The surface covered by the binder was a long strip running across the helices in the N-terminal half of the target, an HTH luxR-type domain-containing protein from Flavobacteriia. Aliphatic and aromatic side chains lined the strip, with charged and polar ones among them. A 75-residue minibinder lay against it, mainly through its second and third helices.

Target sequence: MQIRDFIEDHHAFIERIEDRLSAFQRTSDPYYLEEMKQLIQRKKRATSSFYVESQFSEITEENFLQKLQRAFPSLTSHELRICTLLKLGQSSKSIATNLSIKAASVDVARHRIRKKLEIPAGESLSRFLKSLD

Starting binder: MEEEKREEMERAKFSKDWVKELRKDFRKFKKAFKKPVGGNTDDPSDAIRFFLEIIMEDLEELLRALEELREEKRE

Backbone model:
Amino acid sequence: MQIRDFIEDHHAFIERIEDRLSAFQRTSDPYYLEEMKQLIQRKKRATSSFYVESQFSEITEENFLQKLQRAFPSLTSHELRICTLLKLGQSSKSIATNLSIKAASVDVARHRIRKKLEIPAGESLSRFLKSLD
Amino acid sequence: MEEEKREEMERAKFSKDWVKELRKDFRKFKKAFKKPVGGNTDDPSDAIRFFLEIIMEDLEELLRALEELREEKRE
């Protein structure tokens, strides 16, 4: 999915919600409230799927994760997921939200990842991950 | 019955305000996406993800507002 397609789809979604809201105002029929609920739920799922897709479009699938796992087999699946999000430039706060965990847990995981990758003190983990091909 | 319909119409008015907020945030996204960001700083993927997080939050809030309207009708 391209970003232009998402923008057009989101514009259409807003218009459909407005249209259904106007129908509700004219008729007071709770059917339109249910229709809007379904539209919003579908849009939530589509947006979440596009968010996930955008996270992988910047990383070539065979190379980054497989190279990282091969070079550092001690990394857990959880730690690999965090490395992916860090390479994509997400902040610790965004990572915590994305994975539904506490920000402190992301900080602990970053510390463990730094040790496993043997990154020198003062060097950026995110910069290191972005330098990998 | 008439009172219930009147109350539902008032709740729909609040839902219009939420759609207005969705439009507002969408306009901000379009402006940020069209603006030439300094090519020496930001990955376009960061801007896309930031906008999508805002949109997902807006959709959650809108869904909660609809559910609250429906719940008040059952009390």
């Amino acid at each position: 999915m391209q970003i232009r397609d998402f923008i057009e789809d989101h514009h259409a979604f807003i218009e459909r919600i407005e249209d259904r809201l106007s129908a509700f105002q004219r008729t007071s029929d709770p059917y339109y409230l249910e229709e809007m609920k379904q539209l919003i739920q579908r849009k939530k799922r589509a947006t979440s799927s596009f968010y996930v897709e955008s996270q992988f479009s910047e990383i070539t699938e065979e190379n980054f994760l497989q190279k990282l796992q091969r070079a550092f087999p001690s990394l857990t699946s959880h730690e690999l997921r965090i490395c992916t999000l860090l390479k994509l430039g997400q902040s610790s706060k965004s990572i915590a939200t994305n994975l539904s965990i506490k920000a402190a847990s992301v900080d602990v995981a970053r510390h463990r990842i730094r040790k496993k990758l043997e990154i020198p003190a003062g060097e950026s983990l995110s910069r290191f991950l972005k330098s990998l091909d | 019955m008439e009172e219930e319909k009147r109350e539902e119409m008032e709740r729909a008015k609040f839902s219009k305000d939420w759609v207005k907020e969705l439009r507002k945030d969408f306009r901000k996204f379009k402006k940020a996406f069209k603006k030439p960001v300094g090519g020496n700083t930001d990955d376009p993927s960061d801007a896309i993800r930031f906008f999508l997080e805002i949109i997902m939050e807006d959709l959650e809030e809108l869904l909660r507002a609809l559910e609250e309207l429906r719940e008040e009708k059952r009390e």

Every structure and every effect on binding described here came from computation, not from experiment. Each trial applied several mutations to the binder and compared the variant with the current lead, the best design up to that point.

Trial 1 applied R23Y+F26Q+E67N+R70E to the starting design. The binder's R23, E67 and R70 had formed salt bridges with the target's E18, K37 and E34, respectively, while its F26 lay against target I7, H10, H11 and I14. The sequence containing these mutations was predicted to bind more loosely and was set aside. It could not be placed on the target with confidence. Losing an aromatic ring and the charge pairs together probably cost too much, and the new glutamate may have repelled target E34.

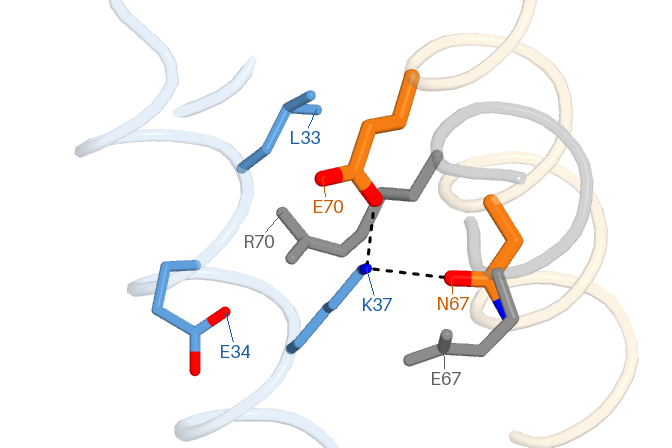
R70E and E67N near target L33, E34 and K37, with old side chains in gray, new ones in orange and target residues in blue. Throughout, dashed lines are the polar contacts of just the one model drawn; some don't hold up in repeat predictions, and the text doesn't count them.

Trial 2 tested V19I+V37S+S45K+I55V. Binder V19 had rested on target E18 and binder I55 on target H10, while S45 only grazed target E58 and V37 had no stable partner. With these mutations, recognition of the target was predicted to improve, and the variant became the current lead. I19 now reached target I17 as well, and V55 added target T47. Elsewhere, binder F14 met target M36 and binder F51 met target H10, although binder S15 left target L21. Small changes in aliphatic size may have let the helices settle more closely, but no one mutation could be credited.

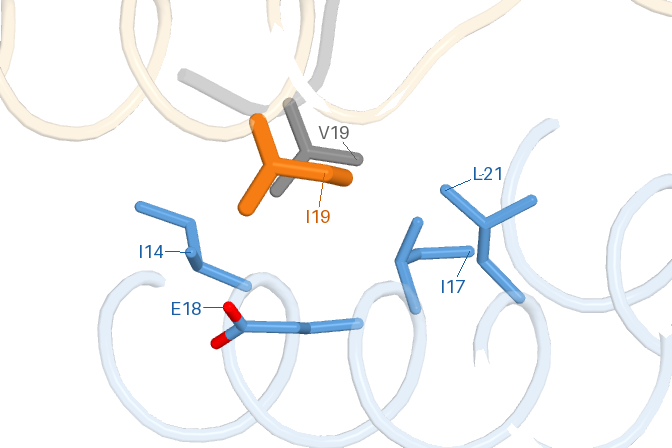
V19I beside target I14, I17, E18 and L21.

Trial 3 introduced R23Q+I48K+V55F+M56W. Besides the R23 bridge to target E18, this altered the packing of I48 on target I3, of V55 on target H10 and T47, and of M56 on target T47, S48 and Y51. Modified in this way, the binder fell sharply in predicted affinity. No reliable arrangement of the complex emerged. Two large rings placed side by side may have crowded the middle of the interface.

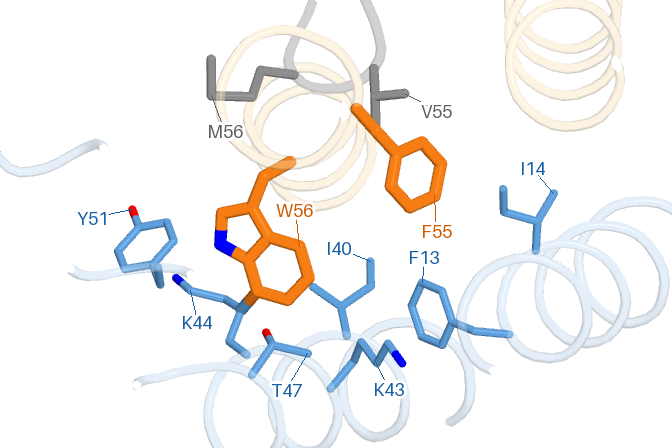
M56W and V55F among target F13, I40, K43, K44, T47 and Y51.

Trial 4 paired K16Y+L66D. Binder K16 had only brushed target L21, S22 and Q25, whereas L66 sat against target L33, M36 and K37. Grafting the pair onto the current lead greatly loosened its modelled grip. The binder's position became uncertain. Aspartate was the likelier cause, since a short, charged side chain sheds its water at a cost and covers little nonpolar surface in return.

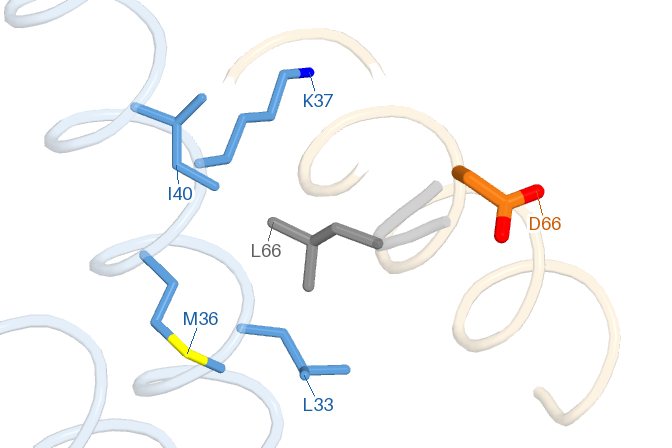
L66D facing target L33, M36, K37 and I40.

Trial 5 combined I19T+I48K+E53G+E67L. Binder I19 had touched target I17 and E18, I48 had touched target I3, E53 had hydrogen-bonded to target Y51, and E67 had been only lightly against target K37. The resulting sequence was predicted to bind far more loosely. The model offered no trustworthy complex. Glycine both removed a hydrogen-bonding group and was likely to destabilize the third helix, although the other mutations could have contributed.

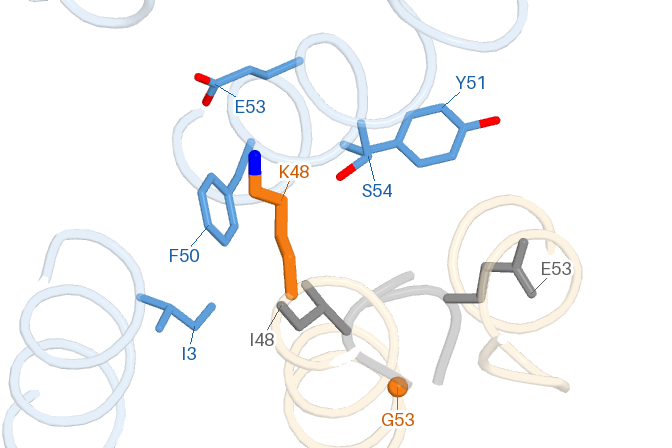
I48K and E53G near the target's I3, F50, Y51 and S54.

Trial 6 made E53N+M56K. Both original residues had leaned on target Y51, with E53 supplying the hydrogen bond and M56 also covering target T47 and S48. Once these mutations were made, predicted recognition deteriorated severely. New contacts could not be assigned reliably. Asparagine may have been too short to reach the tyrosine, and lysine, though similar to methionine in length, brought a charge to a packing site.

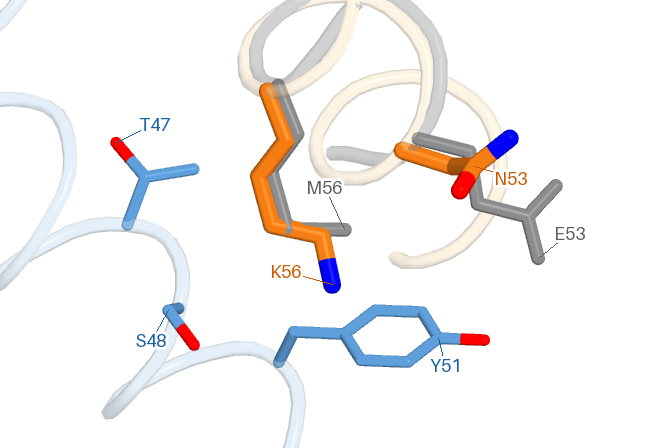
M56K and E53N beside target T47, S48 and Y51.

Trial 7 tried F26R+L66Y, replacing the ring that lay on target I7, H10, H11 and I14 and the leucine that lay on target L33, M36 and K37. Through these changes, the binder's computed affinity dropped steeply. No convincing binding mode remained. Arginine was probably a poor substitute against the isoleucines, and tyrosine may have been too bulky for the leucine's place.

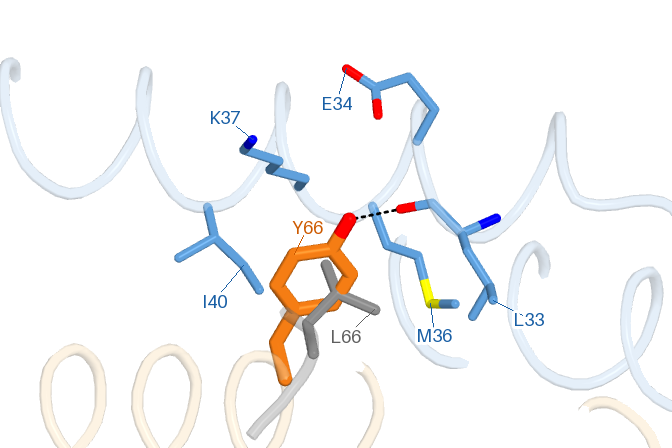
L66Y near target L33, E34, M36, K37 and I40.

Trial 8 examined W18Y+I48Q. Binder W18 had made no lasting contact with the target, and I48 had packed against target I3. Adding the pair to the current lead improved its predicted grip, so both were carried forward. Y18 stayed clear of the target, while Q48 still lay on target I3, as glutamine's methylene groups allow. Binder F33, V55 and L62 gained target I7, F6 and F13, respectively, while binder F51 lost target H10 and binder L59 lost target I40. The benefit may have come from this repacking, since contacts at the mutated sites did not explain it.

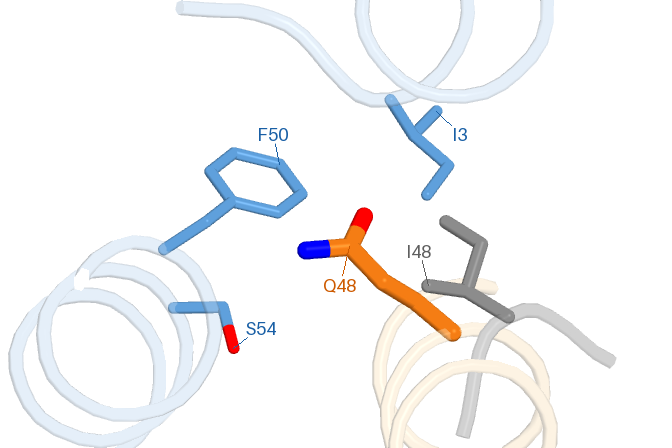
I48Q beside target I3, F50 and S54.

Trial 9 brought in F29E+E60D. By then binder F29 had no steady partner on the target, and E60 was resting against target K44. The sequence containing both mutations was predicted to bind more tightly and took over as the current lead. E29 made no stable contact either, but D60 formed a salt bridge with target K44. Binder K30 gained a hydrogen bond to target H11 and binder L59 reached target H10, while binder I19 and F33 let go of target I17 and I7. The shorter acid may have positioned its charge better, though its effect was not separated from that of F29E.

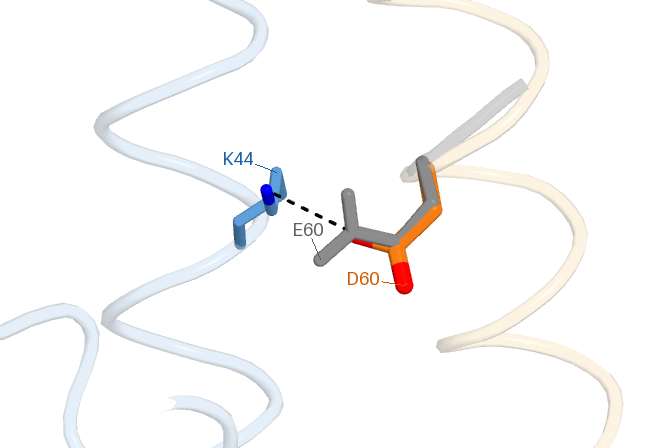
E60D next to target K44.

Trial 10 tested K16N+R49H+L52E+E67Q. In the current lead, K16 hydrogen-bonded to target Q25, R49 lay on target Y51, L52 nestled among target F6, F50 and Y51, and E67 bridged to target K37. With these mutations in place, recognition was expected to deteriorate greatly. The complex could not be modelled with confidence. L52E was the chief suspect, because it put a carboxylate into an aromatic cluster with no evident countercharge.

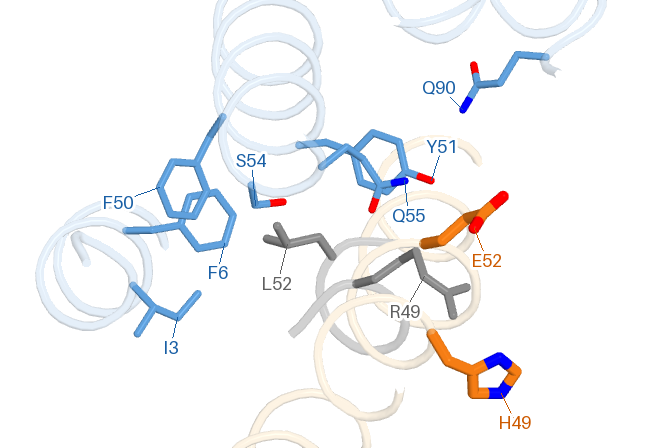
L52E and R49H near target I3, F6, F50, Y51 and Q55.

Trial 11 applied K16S+V55W, changing the lysine bonded to target Q25 and the valine that now touched target F6. The modified binder's predicted affinity fell a long way. S16 kept the hydrogen bond, and W55 contacted both target F6 and H10. However, the binder shifted, and its F51, L59 and L69 lost target F6, T47 and L33, respectively. The indole probably acted as a wedge, gaining local contact at the expense of packing along the helix.

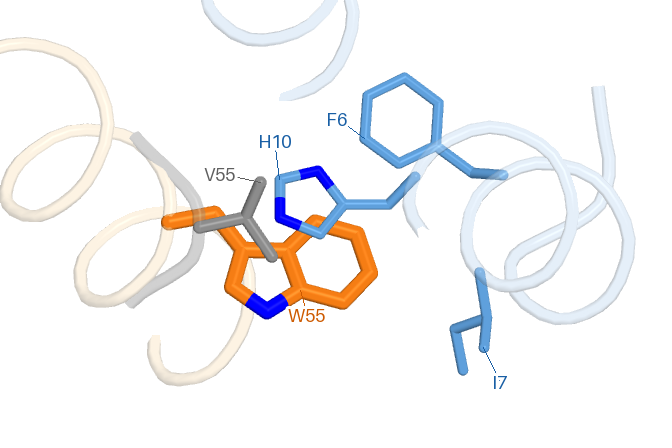
V55W against target F6, I7 and H10.

Trial 12 made L63A+R70N. Binder L63 had covered target I40 and Q41, and R70 had lain on target L33 and paired with target E34, despite the like charge of target K37 nearby. Grafting these onto the current lead markedly weakened its modelled hold. A63 and N70 only skimmed the target, and the E34 bridge was gone. Binder E67 also lost its packing on target K37, as did binder F14 on target I17. Both replacements seemed too short to fill the space left behind.

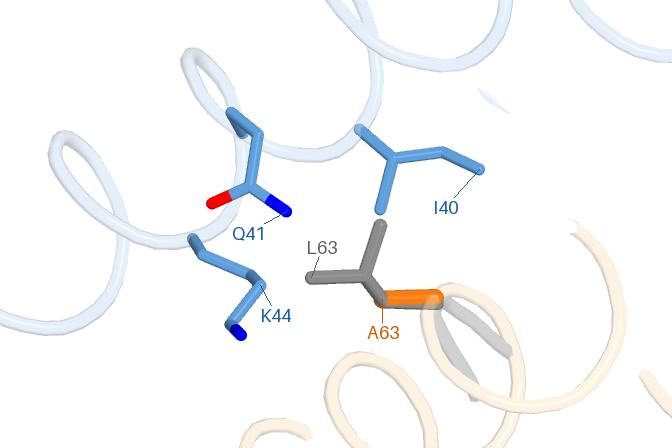
L63A opposite target I40, Q41 and K44.

Trial 13 paired F26E+Q48L. Binder F26 still spanned target I7, H10, H11 and I14, and Q48 touched target I3. This sequence was predicted to bind much more loosely. Its placement on the target was unresolved. Leucine resembled the isoleucine that position 48 had held in earlier leads, so suspicion fell mainly on exchanging the phenyl ring for an acid.

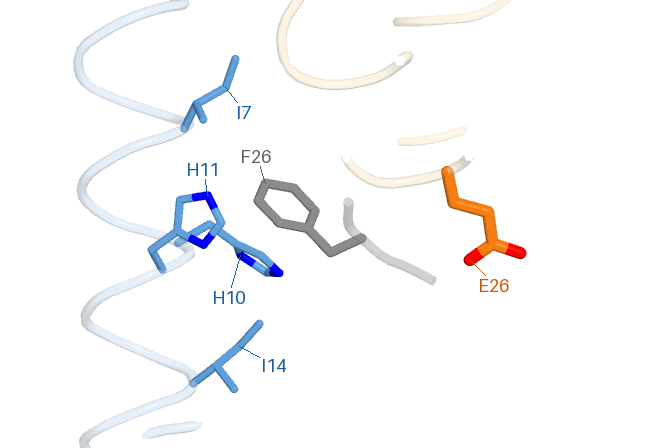
F26E facing target I7, H10, H11 and I14.

Trial 14 combined F26L+K34R+R49Y+L66F. Apart from F26 on its usual patch, binder K34 had grazed target I7, R49 had rested on target Y51, and L66 had sat against target M36, K37 and I40. With this set, predicted recognition deteriorated sharply. No dependable complex was obtained. Positions 26 and 66 both stayed hydrophobic, which hinted that shape also mattered, though the other mutations prevented a firm conclusion.

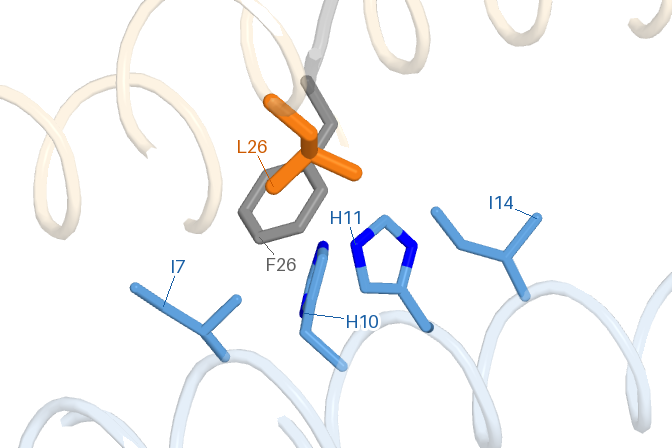
F26L among target I7, H10, H11 and I14.

Trial 15 introduced R23A+F33Y+Q48R+L66I. Binder R23 had packed on target I14 and bridged to target E18, F33 and Q48 had shared target I3, and L66 had covered target M36, K37 and I40. Altered in this way, the binder lost much of its computed affinity. Y33 and R48 kept target I3, and R48 added a hydrogen bond to target S54 and a salt bridge to target E58. But A23 lost its bridge, I66 no longer reached target I40, and binder F14 came away from target I17, L21 and M36. These losses apparently outweighed the new polar bonds and some fresh packing around binder A12, K16 and I19.

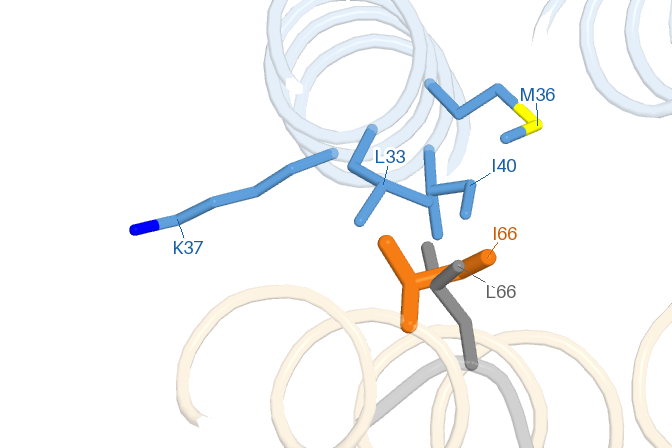
L66I near target L33, M36, K37 and I40.

Trial 16 tried L66Y+E67A. These neighbors had both touched target K37, with L66 also on target M36 and I40 and E67 providing the salt bridge. Placing the pair on the current lead loosened its predicted grip considerably. As in trial 7, which also carried L66Y, the binding mode was uncertain. The recurrence suggested that tyrosine fitted poorly, and losing the bridge may have added to the cost.

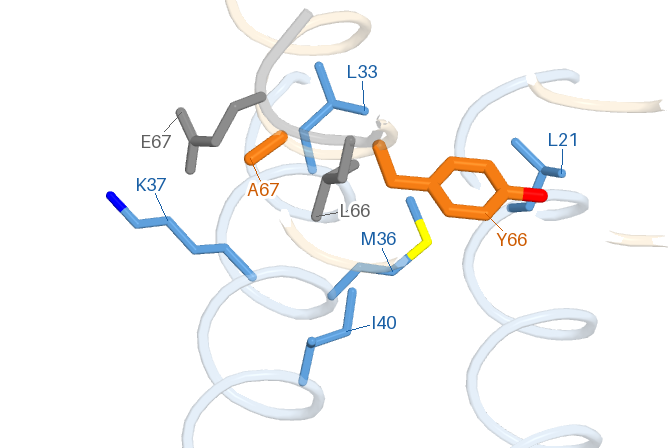
L66Y and E67A beside target L33, M36, K37 and I40.

Trial 17 tested E53N+R70L, replacing the glutamate bonded to target Y51 and the arginine that lay on target L33 and paired with target E34. The sequence carrying them was predicted to bind far less tightly. The model could not settle on a complex. Leucine might have suited target L33 but could not form the bridge, and asparagine may again have fallen short of target Y51.

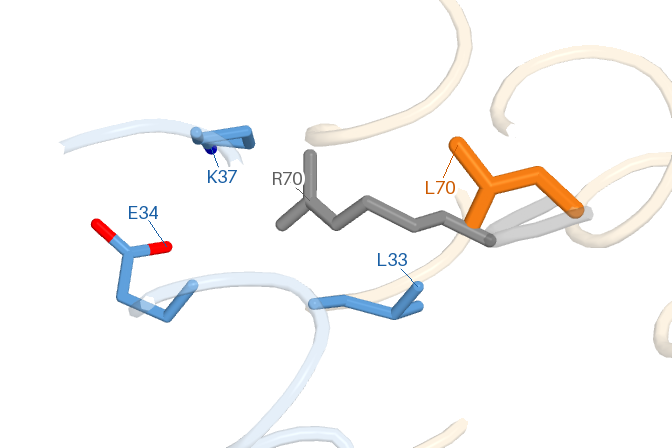
R70L near target L33, E34 and K37.

Trial 18 applied V55T+L63D+R70Y+K73A. Binder V55 had touched target F6, L63 had covered target I40 and Q41, R70 had engaged target L33 and E34, and K73 had lain on target F24 and L33. With these mutations, recognition was predicted to worsen greatly. Yet T55 touched target F6 and H10, D63 bonded to target Q41 and K44, and Y70 hydrogen-bonded to target E34. A73 scarcely reached target L33, and binder E67 stopped packing on target K37. The new bonds probably failed to repay the lost nonpolar cover and the cost of holding an acid against target I40.

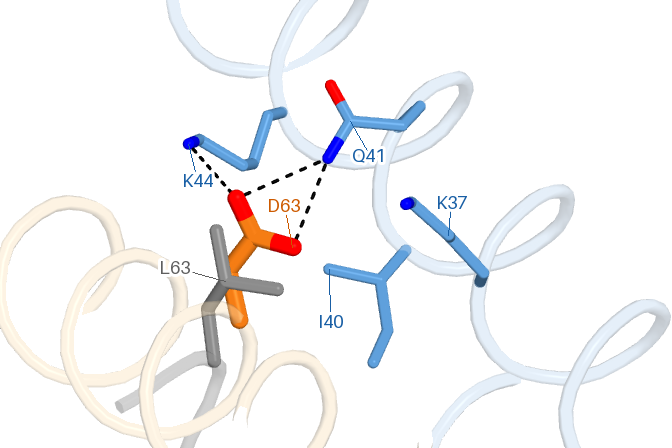
L63D among target K37, I40, Q41 and K44.

Trial 19 made F26Y+L52V+L66S+R70D. Binder F26 had lain between target I7 and I14, L52 among target F6, F50 and Y51, L66 on target M36, K37 and I40, and R70 against target L33 and E34. With these changes, the binder's predicted affinity dropped heavily. No credible arrangement was found. Shrinking both leucines and setting an acid near target E34 could each have hurt, so the added hydroxyl at position 26 could not be judged alone.

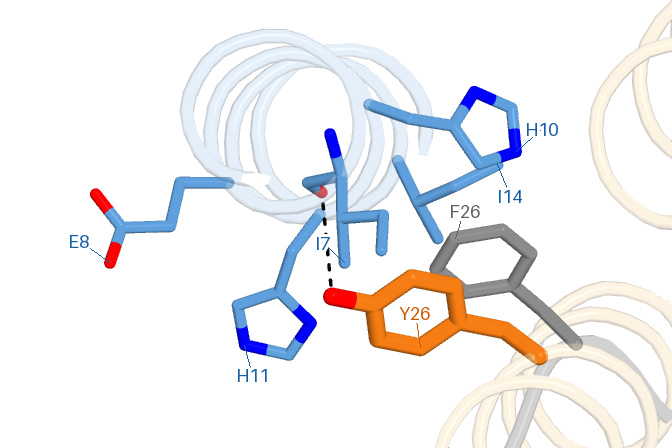
F26Y beside target I7, E8, H10, H11 and I14.

The best design overall was the lead from trial 9, carrying W18Y+V19I+F29E+V37S+S45K+I48Q+I55V+E60D. It was predicted to bind far better than the starting design, with a confidently modelled interface.

Final binder: MEEEKREEMERAKFSKDYIKELRKDFRKEKKAFKKPSGGNTDDPKDAQRFFLEIVMEDLDELLRALEELREEKRE

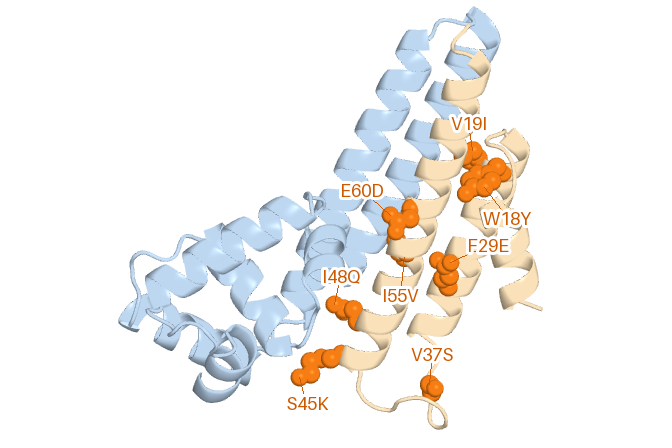
The final complex, with the target in pale blue, the binder in pale orange and the side chains that differ from the start as orange spheres.

Because mutations always came in groups, the preferences at individual positions remained inferences. The predictions favored a hydrophobic spine of closely fitted side chains: binder F26 on target I7, H10, H11 and I14, L52 among target F6, F50 and Y51, M56 on target T47 and Y51, L63 on target I40, and L66 on target M36, K37 and I40. Binder F14, F33, F51, L59, L62 and L69 extended this packing in the final model. Position 55 did best with a compact valine, and position 48 accommodated a polar glutamine.

Around that spine, the predictions favored matched polar partners: binder R23 with target E18, D60 with target K44, E67 with target K37, R70 with target E34, and E53 hydrogen-bonded to target Y51. They disfavored variants that put charges into the spine, placed large rings at positions 55 or 66, shortened the leucines, or traded existing packing for extra polar bonds.